Mutating a nanobody against a DUF1918 domain-containing protein

Target, a DUF1918 domain-containing protein: MSGERVGFRFTHADAVVKRNPQGRSRRGWVMEAVEQTTSRGTKMPAYRIRWRDSERPEIVLQHMLIADPDPTPPPEGVNLVPPAPKA

Starting nanobody, numbered sequentially along the chain: QVQLQESGGGLVQPGGSLRLSCAASGSSISGYDVGWYRQPPGKQREWVATIITTGLTGYADSVKGRFAISRDNAKNTVYLQMNDLKPEDTAVYYCNAVRKYGESWGQGTQVTVSS

Backbone model:
Amino acid sequence: MSGERVGFRFTHADAVVKRNPQGRSRRGWVMEAVEQTTSRGTKMPAYRIRWRDSERPEIVLQHMLIADPDPTPPPEGVNLVPPAPKA
Amino acid sequence: QVQLQESGGGLVQPGGSLRLSCAASGSSISGYDVGWYRQPPGKQREWVATIITTGLTGYADSVKGRFAISRDNAKNTVYLQMNDLKPEDTAVYYCNAVRKYGESWGQGTQVTVSS
């Protein structure tokens, strides 16, 4: 049985904005696409994000993100390589 | 550009049910990931449920098994069926439609769950 495909909109190093109309919008870059499993076992598109203002990455569902309308490349020294997977 | 209008909110007793509607105009809803968010009194807006363009759905843990999101492309409308309502479900509920380059929000509908 084929698994369901998850439609990703973004790829590595894309500049994105987390939508937050009640608070500050947060800007960052895509490290990697990931699949988030729902309670029913289906998978939703998500991303590990490197924030401009934090070295701690965050997993964010795709529907929370839009493309940054004023994209910039990551500054020198910003690492977008995702952590290696653990067994 | 899509415009969104929520409806179906109101006052309901604990254990009751409501169905919220998010009617879209100006564009087809089928091209968007559509979600419901809520803002409880004095708290930040939080995600509730989403139906993506492929029809897959996702839910916050606090509402799993009680809420169901669905889409009717012929009516250009997304629904949130809310069952077994609890006082903590009291909030303004917002509909949101998002695609790669932009998003739209509705104006919100109040849901109050009170004995």

All structures and effects described here came from computation and remain predictions that no measurement has verified.

The first design applied p.Glu103Ser to CDR3 of the starting nanobody, which served as the reference. Glu103 lay against target Arg19 and formed a salt bridge with it. The predicted outcome was a large loss of affinity. The variant could not be placed reliably on the target, so its contacts were unknown. Serine is short and uncharged, and losing the charge pair was the likely cause.

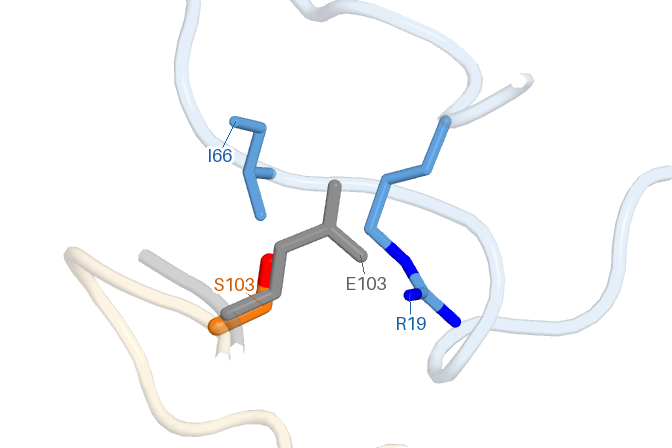
Mutation p.Glu103Ser overlaid on the reference pose near target Arg19 and Ile66, with the old side chain in gray, the new one in orange and target residues in blue. In every panel, a dashed line is a polar contact in that particular model; the text counts only contacts that most of the models share.

In CDR2, p.Ile52Leu replaced a side chain that rested on target Met44 and Pro45. What this did, in the model, was leave binding about as it was. Leucine touched the same two residues, suggesting that this nonpolar patch accepted either of the two isomers. The reference kept Ile52.

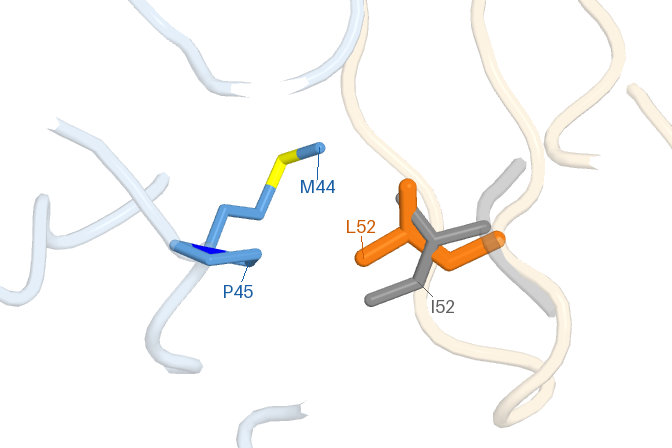
Mutation p.Ile52Leu beside target Met44 and Pro45.

The mutation p.Arg99Lys altered a CDR3 residue that only grazed target Arg9, Leu65 and Ile66. It yielded a binder predicted to grip the target about as firmly as the reference. Lysine still brushed Arg9 and Ile66. One long, positive side chain had replaced another at the margin of the interface, which probably changed little, and Arg99 stayed.

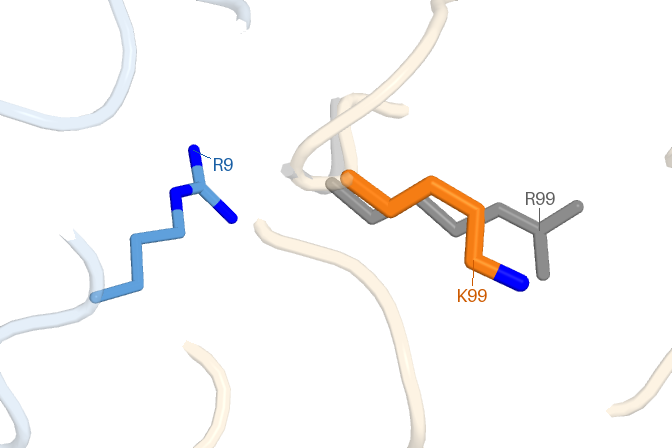
Mutation p.Arg99Lys near target Arg9.

Next door, p.Val98Ile enlarged a residue that sat against target Arg19 and His63. Following this mutation, the nanobody was expected to bind less tightly. No dependable pose emerged, but a reasonable inference was that the space between those target side chains had little room for an extra carbon. Val98 was retained.

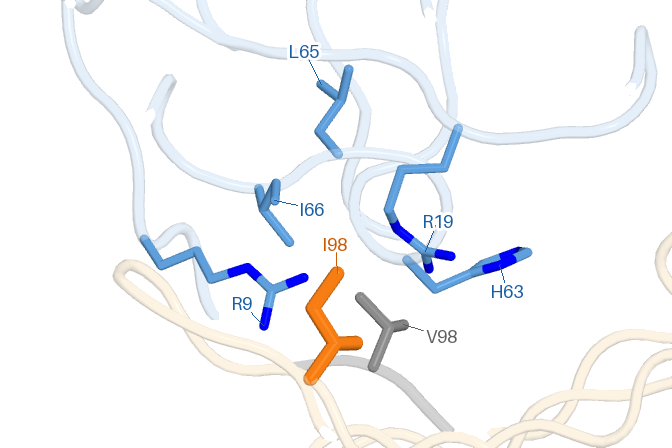
Mutation p.Val98Ile among target Arg9, Arg19, His63, Leu65 and Ile66.

With p.Glu103Asn, a neutral amide replaced the glutamate paired with target Arg19. This binder was predicted to hold the target far more loosely, and its position on the target was uncertain. Asparagine can form hydrogen bonds, but it lacks both the charge and the reach of glutamate. Polarity alone apparently did not suffice, and the mutation was dropped.

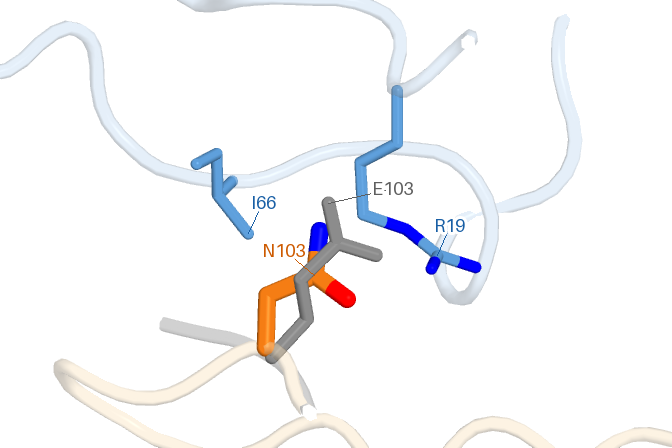
Mutation p.Glu103Asn overlaid on the reference pose near target Arg19 and Ile66.

The mutation p.Asn96Ser shortened another CDR3 partner of target Arg19, one that formed a hydrogen bond with it. Checked in silico, it looked like an upgrade. Serine kept the hydrogen bond, so the contacts did not explain the gain, although a smaller group may have fitted more easily beside an arginine with several binder neighbours. This design became the reference.

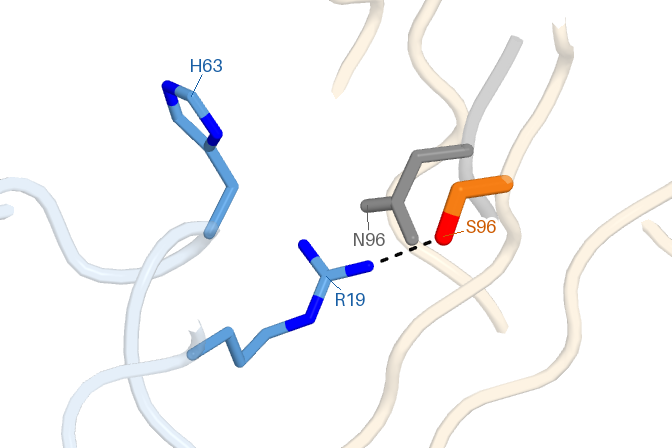
Mutation p.Asn96Ser with target Arg19 and His63.

One design combined p.Leu56Phe in CDR2 with p.Val98Ser in CDR3. Leu56 leaned on target Thr42, and Val98 on target Arg19 and His63. The prediction was a steep fall in affinity, with no trustworthy arrangement of the complex. Serine may have given up useful nonpolar packing, or phenylalanine may have been too bulky. The two effects could not be separated, and neither mutation was kept.

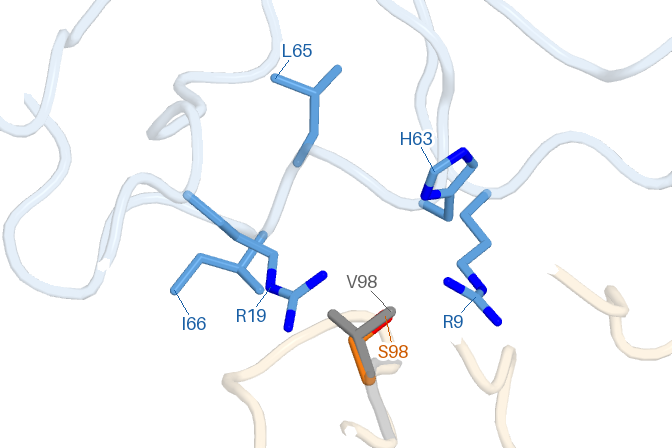
Mutation p.Val98Ser overlaid on the reference pose among target Arg9, Arg19, His63, Leu65 and Ile66.

At Thr50, a CDR2 residue in contact with target His63, p.Thr50Tyr introduced an aromatic ring. Its modelled effect was to reduce binding sharply. The variant settled into no convincing pose. Tyrosine is much larger than threonine and probably could not fit where the histidine approached the nanobody so closely, so Thr50 remained.

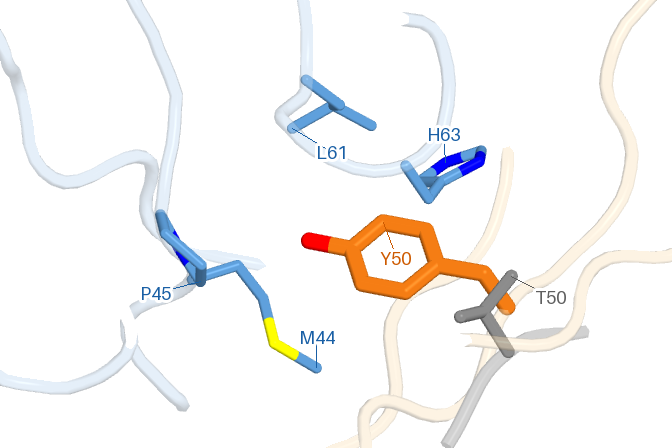
Mutation p.Thr50Tyr near target Met44, Pro45, Leu61 and His63.

The mutations p.Tyr59Trp and p.Lys100Tyr were made together. Tyr59, in CDR2, touched target Arg40. Lys100, in CDR3, lay along target Arg9 and Phe10, and its backbone formed a hydrogen bond with that of target Ala67. The pair gave a binder with a weaker predicted grip than the reference. Both new rings kept the old contacts, and Tyr100 also packed against Ala67. Elsewhere, binder Asp33 left target His63 and formed a hydrogen bond with target Gln62, while binder Thr50 reached target Met44. The larger residues may have shifted the fit unfavorably, but neither could be singled out, and both were discarded.

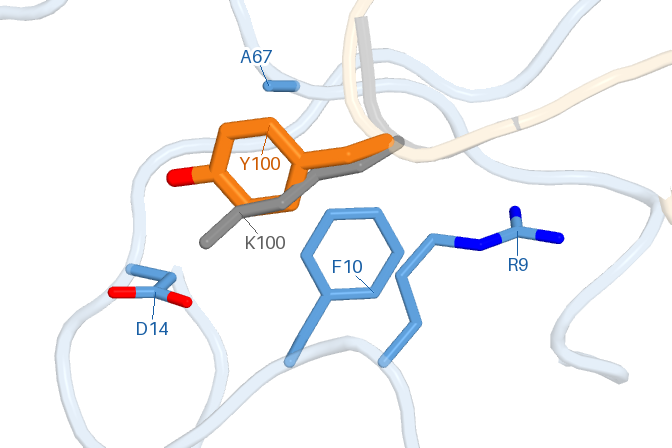
Mutation p.Lys100Tyr with target Arg9, Phe10, Asp14 and Ala67.

Within CDR2, p.Thr50Ser was paired with p.Thr54Asp. Thr50 contacted target His63, whereas Thr54 merely skimmed target Glu4, Arg5 and Gly7. After these mutations, computed binding was less tight. Ser50 still met His63, and Asp54 made only a glancing contact with target Val6. The missing methyl group at position 50 or a new negative charge near Glu4 could have been responsible, though the contacts settled neither possibility. The reference was unchanged.

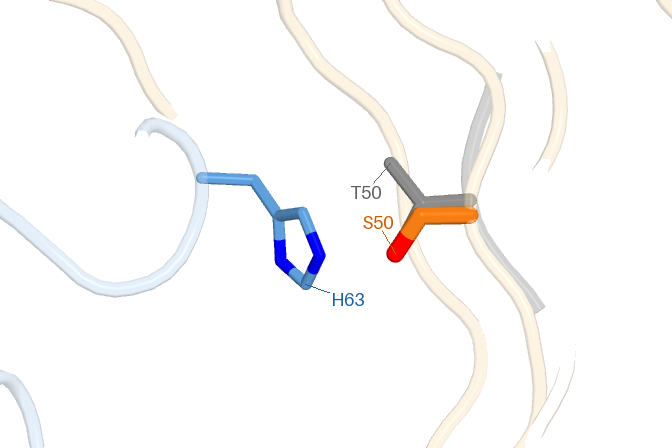
Mutation p.Thr50Ser beside target His63.

Another CDR2 design joined p.Leu56Ala to p.Gly58Thr. Leu56 rested on target Thr42, and Gly58 came just within reach of target Thr38 and Met44. This nanobody was predicted to bind more tightly. Ala56 only lightly touched target Thr42, Lys43 and Met44, while Thr58 now packed against Met44. In the binder framework, Tyr37 gained a contact with target Pro21, and Lys64 lost one with target Ser39. Less bulk at one position and more at the other may have seated CDR2 better around the methionine, although neither mutation was tested alone. Both entered the reference.

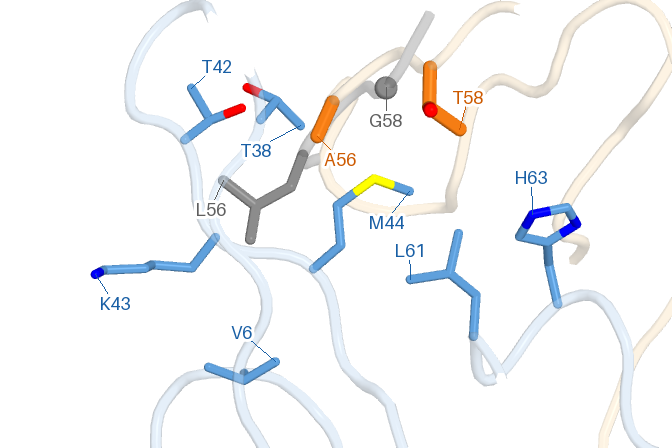
Mutations p.Leu56Ala and p.Gly58Thr among target Thr38, Thr42, Lys43, Met44, Leu61 and His63.

The mutation p.Thr58Asp was then combined with p.Glu103Ser, replacing the threonine on target Met44 and the glutamate bridged to target Arg19. In silico, this looked like a major downgrade, and no credible pose was found. The serine substitution had already caused a large predicted loss by itself, so it could have accounted for this result. A carboxylate is an unlikely partner for methionine, but its own cost remained unknown. Neither mutation was carried forward.

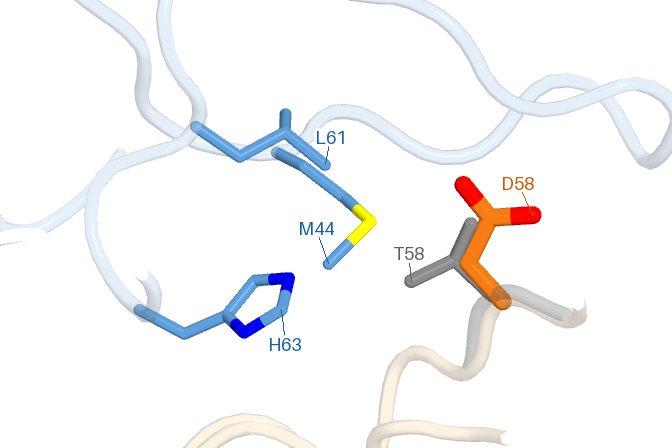
Mutation p.Thr58Asp overlaid on the reference pose near target Met44, Leu61 and His63.

With p.Arg99Ile, a branched hydrophobic residue replaced the arginine that brushed target Arg9 and Ile66. The predicted result was a large drop in affinity. The nanobody took up a different pose, in which the backbone of Ile99 formed a hydrogen bond with target Arg27. Since the original contacts were so slight, their loss seemed an insufficient explanation, and branching close to the backbone may instead have disturbed the shape of CDR3. The design was set aside.

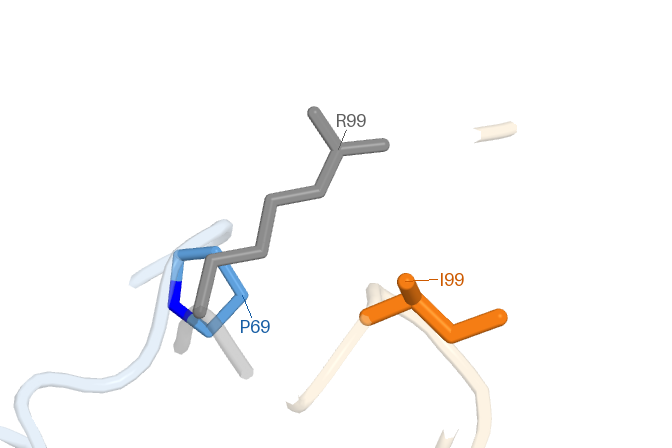
Mutation p.Arg99Ile near target Pro69, with the earlier binder overlaid on the variant's pose.

The mutation p.Arg99Glu reversed the charge of that same residue, at the fringe of target Arg9 and Ile66. What this did, by prediction, was boost binding. Glu99 made only faint contacts with target Arg9, Leu65 and Ile66, and no salt bridge appeared. A plausible reason was electrostatics at a distance, since a negative side chain had replaced a positive one near Arg9 while staying long and flexible. This design became the reference.

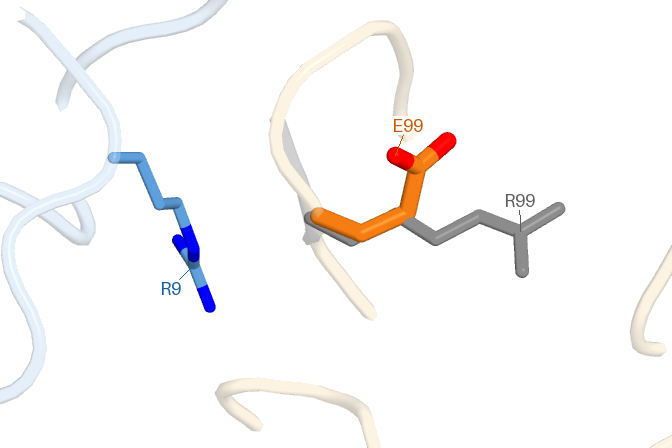
Mutation p.Arg99Glu near target Arg9.

Back in CDR2, p.Ile52Tyr replaced the isoleucine lying on target Met44 and Pro45. It yielded a binder expected to grip less firmly than the reference. Tyrosine kept both contacts and also reached target His63, packing against it and forming a hydrogen bond. The backbone of binder Val98 gained a hydrogen bond to target Arg9, but binder Asp33 lost its contact with His63. The ring may have crowded an arrangement that leucine had left intact, showing that added contacts need not improve a prediction. Ile52 stayed.

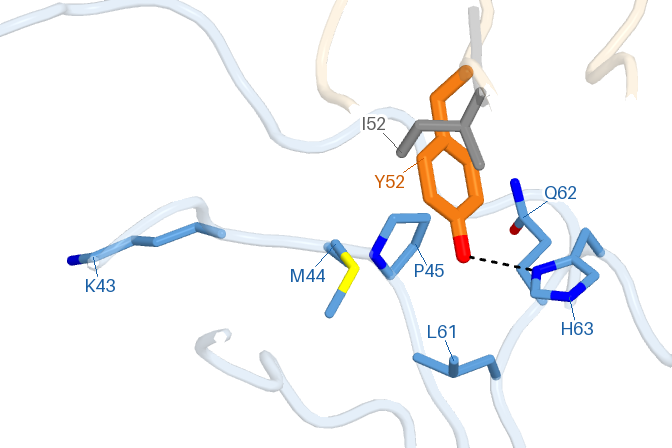
Mutation p.Ile52Tyr with target Lys43, Met44, Pro45, Leu61, Gln62 and His63.

The mutation p.Lys100Val shortened a residue that packed along target Arg9 and Phe10, donated a hydrogen bond to the Arg9 backbone, and paired its own backbone with target Ala67. Following this change, the nanobody was predicted to bind much less tightly, and it could not be positioned with confidence. Valine probably lacked the length to cover that surface, and it has no side-chain hydrogen bond donor. Lys100 was retained.

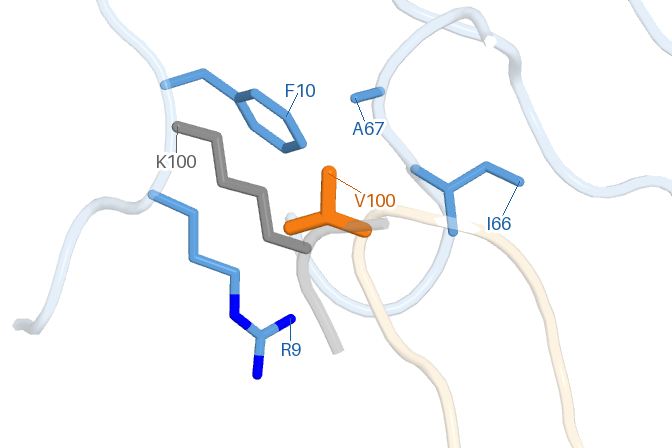
Mutation p.Lys100Val overlaid on the reference pose near target Arg9, Phe10, Ile66 and Ala67.

With p.Glu103Asp, the salt-bridge partner of target Arg19 kept its charge but lost a methylene group. This binder was modelled as holding the target much more loosely, with no reliable pose. Taken with the serine and asparagine variants, the result suggested that a negative charge was not enough and that the full reach of glutamate was needed. Glu103 remained.

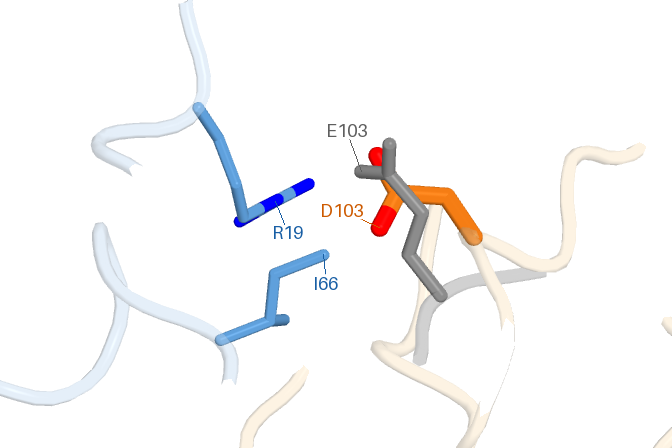
Mutation p.Glu103Asp overlaid on the reference pose near target Arg19 and Ile66.

The mutation p.Glu99Asp made the same shortening where the binder lightly touched target Arg9, Leu65 and Ile66. Checked computationally, it looked like a downgrade. Aspartate kept the same faint contacts, which therefore did not explain the difference. Its charge may have been less well placed relative to Arg9, or it may have suited the loop backbone less well than a longer residue. The reference kept Glu99.

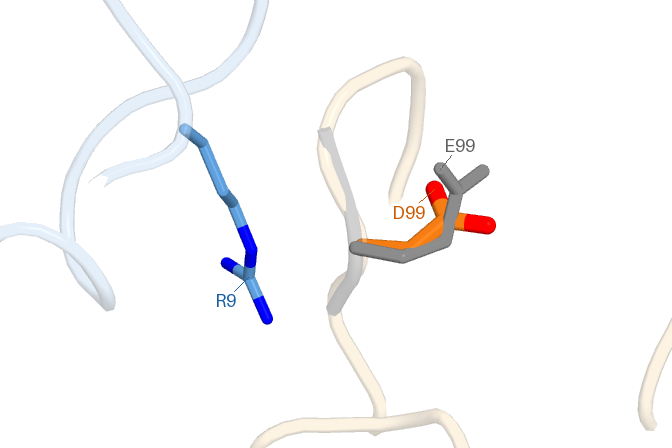
Mutation p.Glu99Asp near target Arg9.

In CDR1, p.Asp33Gly removed a side chain that formed a salt bridge with target Arg9 and lay against target His63. The predicted outcome was a severe loss of affinity, and the placement of the nanobody became uncertain. Glycine could supply neither interaction and may also have loosened the backbone. The mutation was not adopted.

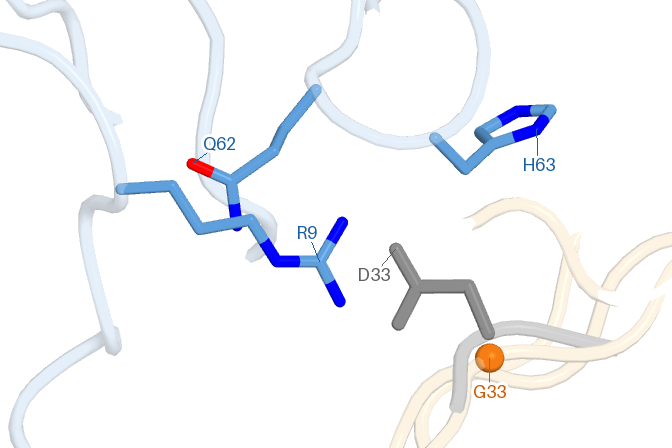
Mutation p.Asp33Gly overlaid on the reference pose near target Arg9, Gln62 and His63.

The best design overall carried p.Asn96Ser, p.Leu56Ala, p.Gly58Thr and p.Arg99Glu. It was predicted to bind far better than the starting nanobody, although its modelled interface was only moderately certain.

Final nanobody: QVQLQESGGGLVQPGGSLRLSCAASGSSISGYDVGWYRQPPGKQREWVATIITTGATTYADSVKGRFAISRDNAKNTVYLQMNDLKPEDTAVYYCSAVEKYGESWGQGTQVTVSS

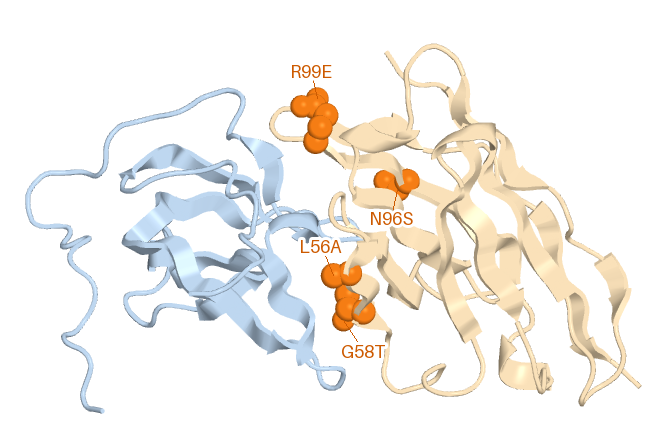
The whole final complex, with the target in pale blue, the binder in pale orange and the side chains that differed from the start as orange spheres.

The predictions favored a binder that met two target arginines with acidic side chains, Asp33 for Arg9 and Glu103 for Arg19. Target Arg19 also took hydrogen bonds from binder Tyr37 and Ser96, with the small serine preferred to asparagine, and it packed against Val98, where valine did better than isoleucine. Beside target Arg9, the model favored a long acidic residue at binder position 99 and lysine at position 100, which also covered target Phe10 and bonded through its backbone to target Ala67.

Around target His63, Met44 and Pro45, the predictions favored modest side chains on the binder: threonine at 50, isoleucine or leucine at 52, and alanine at 56 together with threonine at 58. Binder Gln44, Arg45, Trp47 and Tyr101 added packing on target Gln22, Pro21, His63 and Ala67, respectively, but were never varied. The changes to avoid, according to the predictions, were shortening or neutralizing Glu103, stripping away the Asp33 side chain, placing tyrosine at 50 or 52, and putting branched hydrophobic residues at 99 or 100.